# Side-chain substitutions in a nanobody directed at YjcQ

Target, the YjcQ protein from Bacillota (possibly one domain of it): MDNFKIIYKILSALEKSMDLEECNLDSISSGALKISNERWNKYIEMLLDAGYIKGVTIQKYVTGETNVDAEDIRLTLKGLEYLSENSIMQKMYKAAKGITDLIP

Starting nanobody: QVQLQESGGGLVQAGGSLRLSCAASERSLSDYEVGWYRQAPGKEREFVATIFVDGDTDYADSVKGRFTISRDNAKNTVYLQMNSLKPEDTAVYYCAASTMTRFISRSYWGQGTQVTVSS

The site on the target combines a helical surface bearing Asn37, Glu38, Trp40 and Asn41 with a strand running from Gly64 to Asp69. Loop residues, including Leu25, Ile28, Ser29, Ala70 and Glu71, complete it. The nanobody lays its third binding loop, CDR3, along the strand, while CDR1, CDR2 and the framework meet target residues 34 to 38. Numbering is sequential along each chain and follows no antibody scheme.

All structures and binding outcomes here are computed predictions, and none comes from an experiment. Each step alters the template, meaning the best design so far, and is compared with it.

## Step 1: arginine 102 to glutamate, serine 105 to glycine, serine 107 to threonine

Predicted binding is weaker with these three CDR3 substitutions, and the template stands. In the template, Arg102 forms a salt bridge with target Glu71, both serines hydrogen-bond to target Asn37, and Ser105 also bonds to Asn41. The variant cannot be placed reliably. Charge repulsion and the lost hydroxyl at 105 are plausible causes, but neither is isolated.

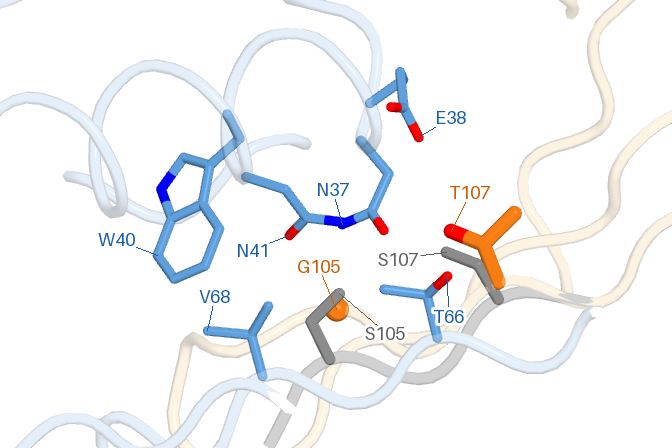
Serine 105 to glycine and serine 107 to threonine, overlaid on the template's pose, with old side chains gray, new ones orange and target residues, including Asn37, Asn41 and Thr66, blue. In every panel, a dashed line is a polar contact in that particular model; some don't hold up in repeat predictions, and the text doesn't count them.

## Step 2: methionine 100 to glutamine

Glutamine at 100 is predicted to be harmless, but brings no gain and is not kept. Met100 lies against target Ser29 and Trp40. Gln100 keeps the first contact and trades the second for a hydrogen bond to the target's Ser30 backbone. Nearby, binder Phe103 gains contact with target Glu71 as Arg102 loses its salt bridge, so gains and losses may cancel.

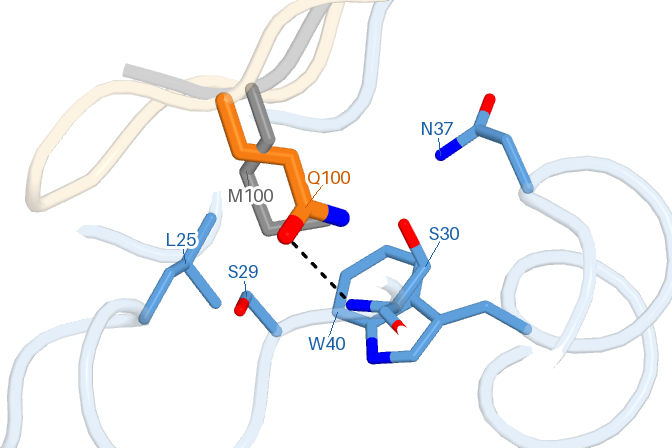
Methionine 100 to glutamine, with target Ser29, Ser30 and Trp40.

## Step 3: serine 98 to leucine, serine 105 to isoleucine

The pair ranks lower and is dropped. Both template serines touch target Asn37, and each gives way to a larger, nonpolar side chain. Crowding there is possible, but without a dependable model of the complex the loss cannot be assigned to either position.

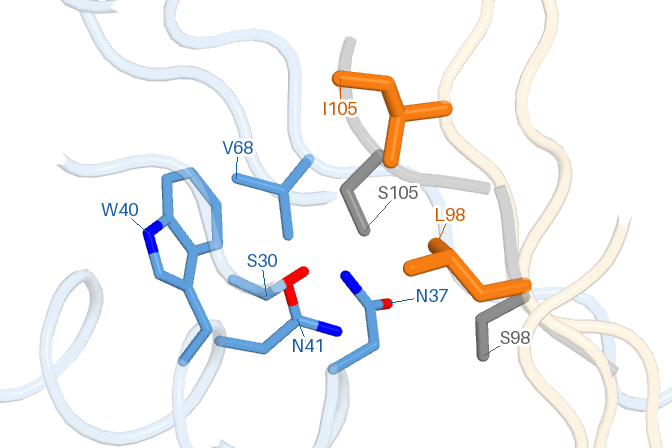
Serine 98 to leucine and serine 105 to isoleucine, overlaid on the template's pose near target Asn37, Trp40 and Asn41.

## Step 4: serine 105 to glutamine

Glutamine at 105 is predicted to be harmful, so serine stays. Ser105 sits between the target's helix and strand, hydrogen-bonding to Asn37 and Asn41 and pairing its backbone with Val68. The new contacts are uncertain, but a long polar side chain may fit this space poorly.

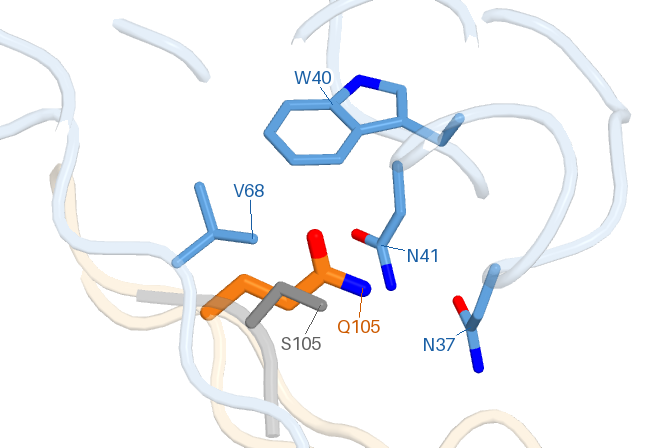
Serine 105 to glutamine, among target Asn37, Trp40, Asn41 and Val68.

## Step 5: methionine 100 to leucine, arginine 102 to serine, arginine 106 to threonine

Together these weaken predicted binding and are set aside. They put a branched side chain where Met100 meets target Trp40, remove the charge paired with target Glu71, and shorten the residue lying against target Asn67. No trustworthy pose emerges to show which matters.

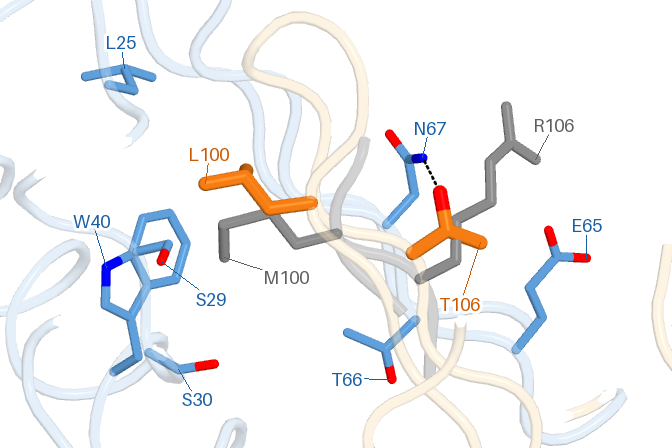
Methionine 100 to leucine and arginine 106 to threonine, with target Ser29, Trp40, Glu65 and Asn67.

## Step 6: glutamate 33 to lysine, serine 105 to glutamine

This variant ranks below the template and is discarded. Glu33, in CDR1, rests against target Ser36 and Asn37 and hydrogen-bonds to the Asn37 backbone, where a lysine side chain could not serve as acceptor. The variant's placement is unresolved, and Gln105 already ranks lower alone, so the lysine's share is unknown.

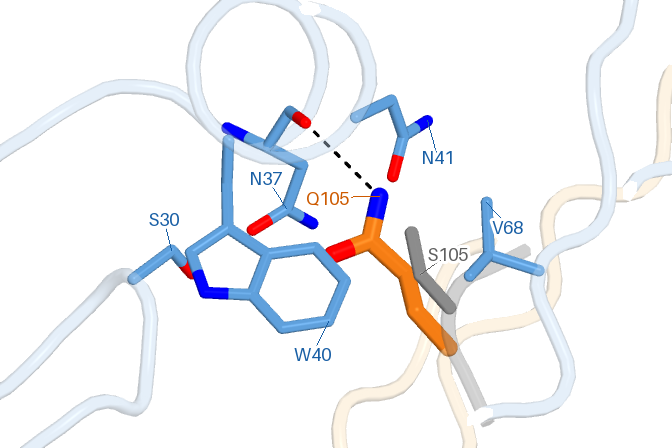
Serine 105 to glutamine, with target Ser30, Asn37, Trp40 and Asn41.

## Step 7: tyrosine 108 to histidine

Predicted binding is about the same with histidine, and the template keeps tyrosine. Tyr108, at the end of CDR3, leans on target Glu65. A smaller ring might serve equally well, although the model is too uncertain to show that contact surviving.

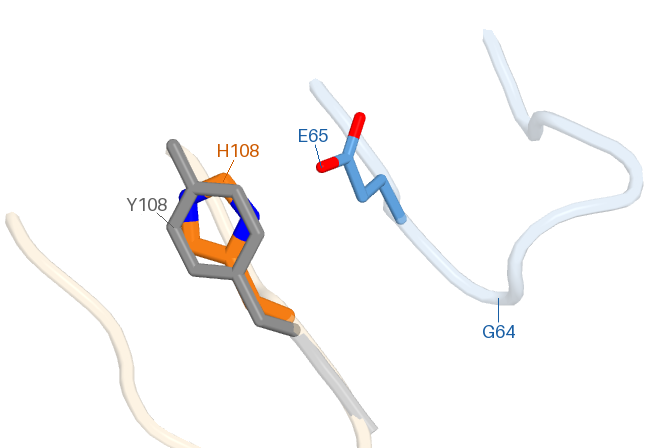
Tyrosine 108 to histidine, beside target Gly64 and Glu65.

## Step 8: phenylalanine 103 to leucine

With leucine at 103, predicted binding is much stronger, and this variant becomes the template. Phe103, in CDR3, contacts target Leu25, Ile28 and Ala70 and shares a backbone hydrogen bond with Ala70. Leu103 retains all of these and adds target Ser29, while binder Ser105 comes against target Trp40. The smaller, more pliable side chain probably settles better into this hydrophobic patch than a rigid ring does.

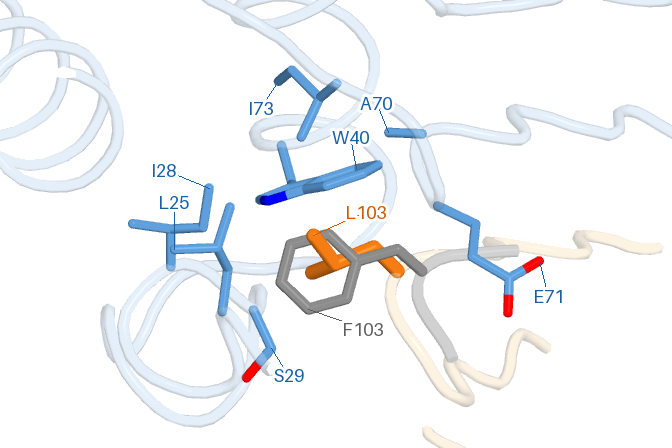
Phenylalanine 103 to leucine, with target Leu25, Ile28, Ser29, Trp40 and Ala70.

## Step 9: phenylalanine 52 to asparagine

Asparagine at this CDR2 position leaves the ranking essentially unchanged and is not adopted. Phe52 touches target Ile35 and Ser36, whereas Asn52 has no lasting partner. Elsewhere, binder Leu103 gains a backbone hydrogen bond to target Glu71, and Ser105 loses its bond to target Asn37. The aromatic contact appears to contribute little.

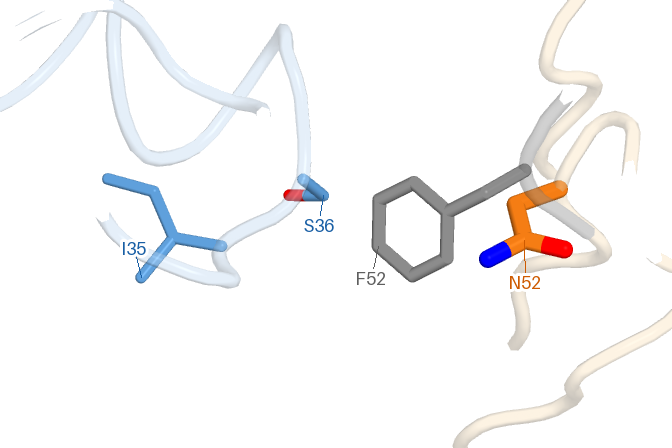
Phenylalanine 52 to asparagine, near target Ile35 and Ser36.

## Step 10: threonine 99 to glutamine, serine 105 to isoleucine

The combination is predicted to be helpful, and both substitutions enter the template. Binder residue 99 only grazes target Asn37 in either form. Ile105 replaces serine's hydrogen bonds to target Asn37 and Asn41 with packing against them, and keeps the Trp40 contact and the backbone bond to Val68.

The contacts suggest that nonpolar filling at 105 supplies the gain, though it is not tested alone. The same isoleucine appears in the lower-ranked variant of step 3, where Leu98 or Phe103 may have made the difference.

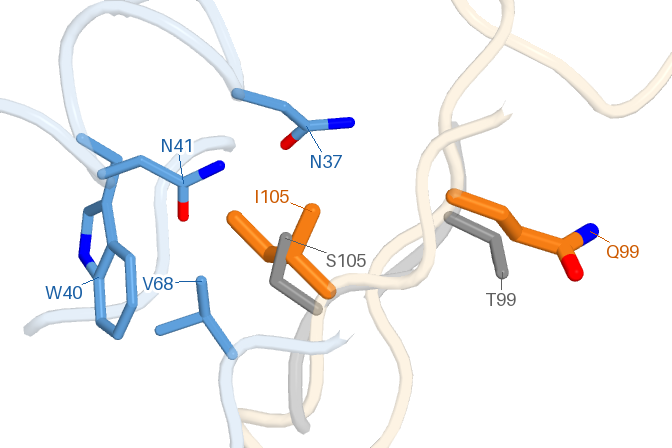
Threonine 99 to glutamine and serine 105 to isoleucine, with target Asn37, Trp40, Asn41 and Val68.

## Step 11: glutamate 33 to asparagine, methionine 100 to tyrosine, tyrosine 108 to arginine

Predicted binding is much weaker, and none of the three is retained. In the template, Glu33 bonds to the target's Asn37 backbone, Met100 spans target Ser29, Ser30 and Trp40, and Tyr108 meets target Glu65. The variant has no well-defined pose. Shorter reach at 33 or a bulky ring at 100 could contribute.

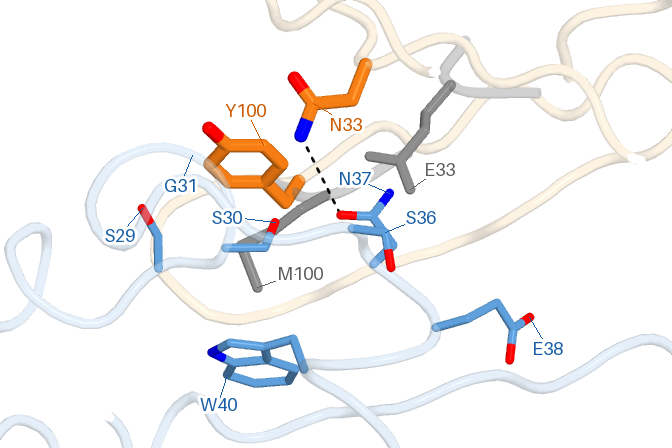
Glutamate 33 to asparagine and methionine 100 to tyrosine, with target Ser29, Ser30, Ser36, Asn37 and Trp40.

## Step 12: glutamate 33 to threonine, methionine 100 to isoleucine, arginine 106 to tyrosine

This set ranks far lower, leaving the template as it is. Threonine and isoleucine branch near the backbone and may not reach target Asn37 and Trp40 as their predecessors do. Tyrosine also cannot form the salt bridge that Arg106 now makes with target Glu65. These remain inferences, since the new contacts cannot be established.

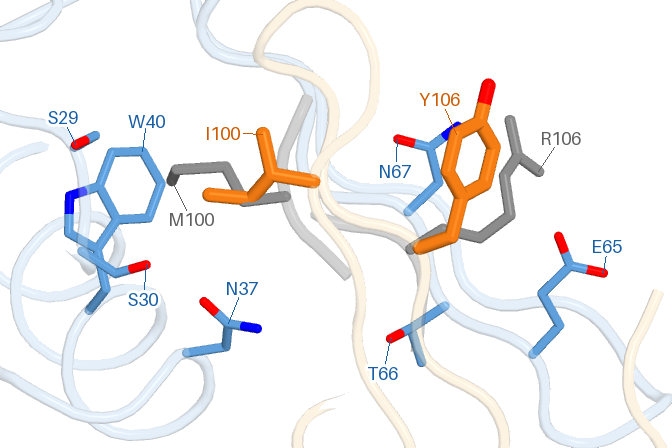
Methionine 100 to isoleucine and arginine 106 to tyrosine, overlaid on the template's pose near target Ser29, Trp40, Glu65 and Asn67.

## Step 13: phenylalanine 52 to leucine, serine 98 to arginine

These two are predicted to be very harmful and are not carried forward. Binder Ser98 sits against target Asn37 and hydrogen-bonds to it, while Phe52 touches target Ser36. Because position 52 tolerates asparagine, the bulky arginine is the likelier cause, although no reliable structure confirms this.

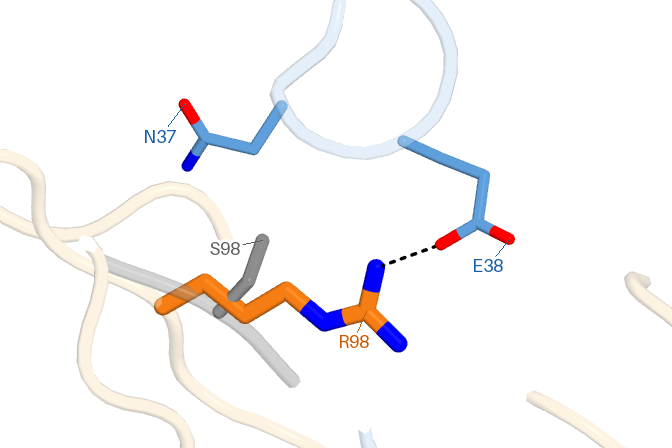
Serine 98 to arginine, beside target Asn37 and Glu38.

## Step 14: serine 107 to asparagine

Asparagine at 107 makes predicted binding much weaker, and serine remains. Ser107 pairs backbone to backbone with target Thr66. Asn107 still touches Thr66 and makes hydrogen bonds to its backbone and to target Asn67, but the original pairing is gone. Binder Tyr37 and Tyr108 lose their contacts with target Glu38 and Glu65 respectively, although Leu103 gains target Trp40. The larger side chain seems to shift this end of CDR3 on the strand.

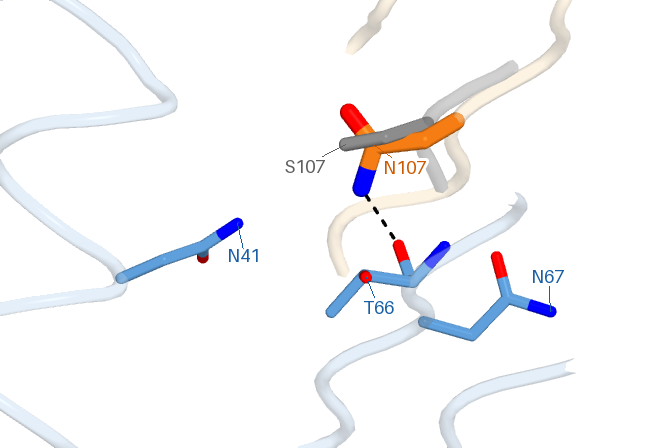
Serine 107 to asparagine, with target Asn41, Thr66 and Asn67.

## Step 15: phenylalanine 52 to serine, leucine 103 to valine

The variant ranks far below the template and is dropped. Its contacts are undetermined, but valine is a carbon shorter than leucine and may fall short of target Leu25 and Ile28. Losing the Phe52 contact with target Ser36 looks less important given step 9, though the two effects are not separated.

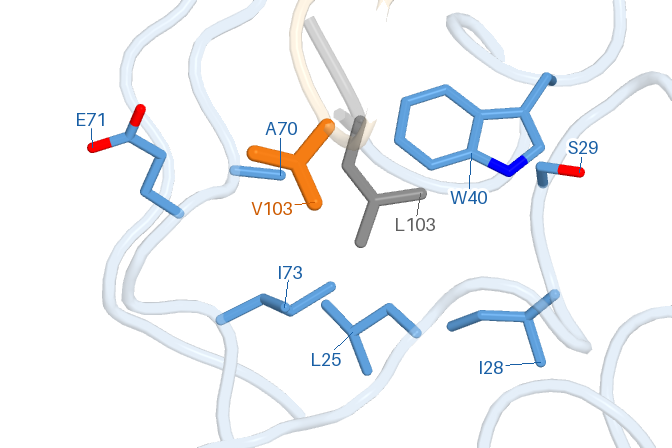
Leucine 103 to valine, with target Leu25, Ile28, Ser29 and Ala70.

## Step 16: methionine 100 to serine, isoleucine 105 to arginine, tyrosine 108 to histidine

Predicted binding weakens sharply, so the template is unchanged. Met100 and Ile105 both lie against target Trp40, and they give way to a short polar residue and a long charged one. Since His108 is neutral on an earlier template, these two are the stronger suspects, but the modelled complex is too uncertain to tell.

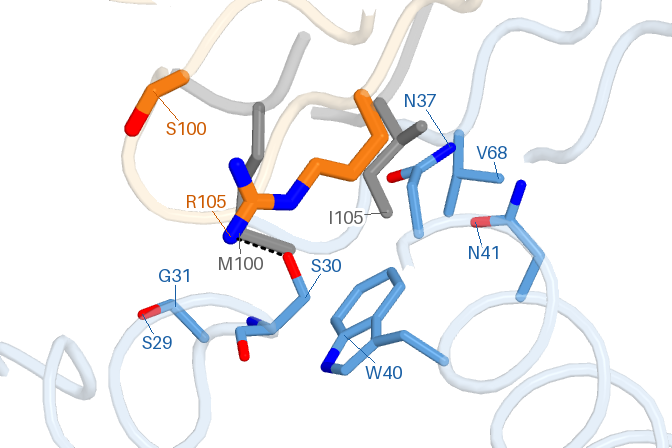
Methionine 100 to serine and isoleucine 105 to arginine, with target Ser29, Asn37, Trp40 and Asn41.

## Step 17: glutamine 99 to threonine, arginine 102 to glycine, isoleucine 105 to valine

This variant ranks higher and becomes the template. Thr99, like the glutamine, only brushes target Asn37. Val105 preserves isoleucine's contacts with target Asn37, Trp40 and Asn41 and the backbone bond to Val68. Gly102 gives up the salt bridge with target Glu71, but neighbouring Leu103 now touches Glu71 and makes a backbone hydrogen bond to it. Glycine's flexibility may let the loop sit closer, although no single substitution can be credited.

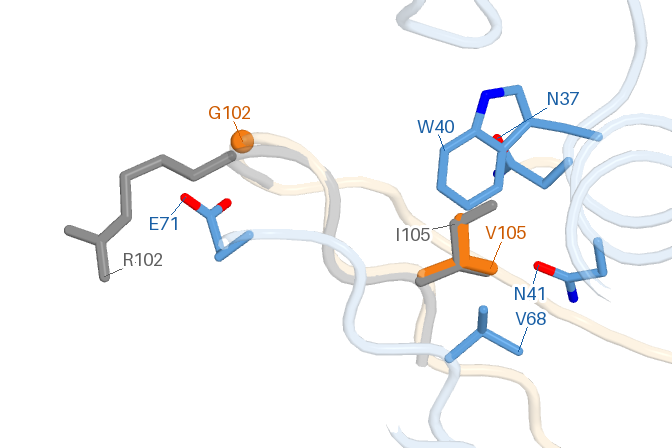
Arginine 102 to glycine and isoleucine 105 to valine, with target Asn37, Trp40, Asn41, Val68 and Glu71.

## The resulting design

The best design overall comes from step 17: QVQLQESGGGLVQAGGSLRLSCAASERSLSDYEVGWYRQAPGKEREFVATIFVDGDTDYADSVKGRFTISRDNAKNTVYLQMNSLKPEDTAVYYCAASTMTGLIVRSYWGQGTQVTVSS

It differs from the start at Gly102, Leu103 and Val105. Its predicted binding is much stronger, and its interface is modelled with confidence.

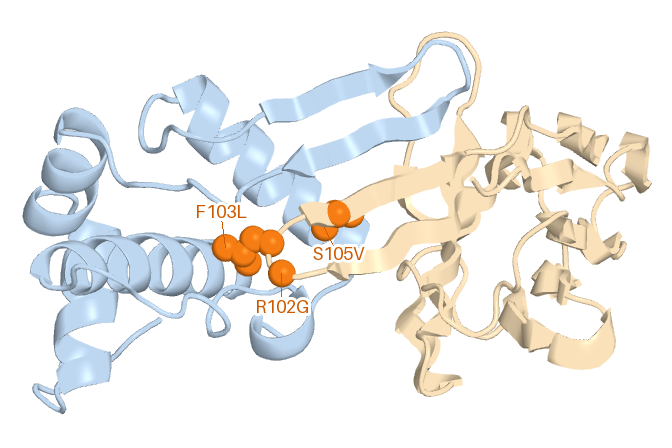
The whole final complex, with the target pale blue, the binder pale orange and the side chains that differ from the start as orange spheres.

## What this target wants from a binder

The predictions favor a CDR3 that pairs its backbone with target Thr66, Val68 and Ala70 and presents aliphatic side chains of moderate size. The clearest preference is for leucine over phenylalanine at binder position 103, against target Leu25 and Ile28. At 105, the highest-ranked designs place valine or isoleucine against target Asn37, Trp40 and Asn41. At 107, a small serine preserves the strand pairing.

Binder Glu33 and Ser98 hydrogen-bond to target Asn37, and Met100 covers Trp40, though the case for keeping them rests on combined substitutions. Asparagine at 52, glutamine at 100 and histidine at 108 are each tolerated, and the salt bridge from 102 is dispensable in the final loop.

The predictions argue directly against glutamine at 105 and asparagine at 107. Less certainly, they disfavor bulk at 98, arginine at 105 and a side chain shorter than leucine at 103.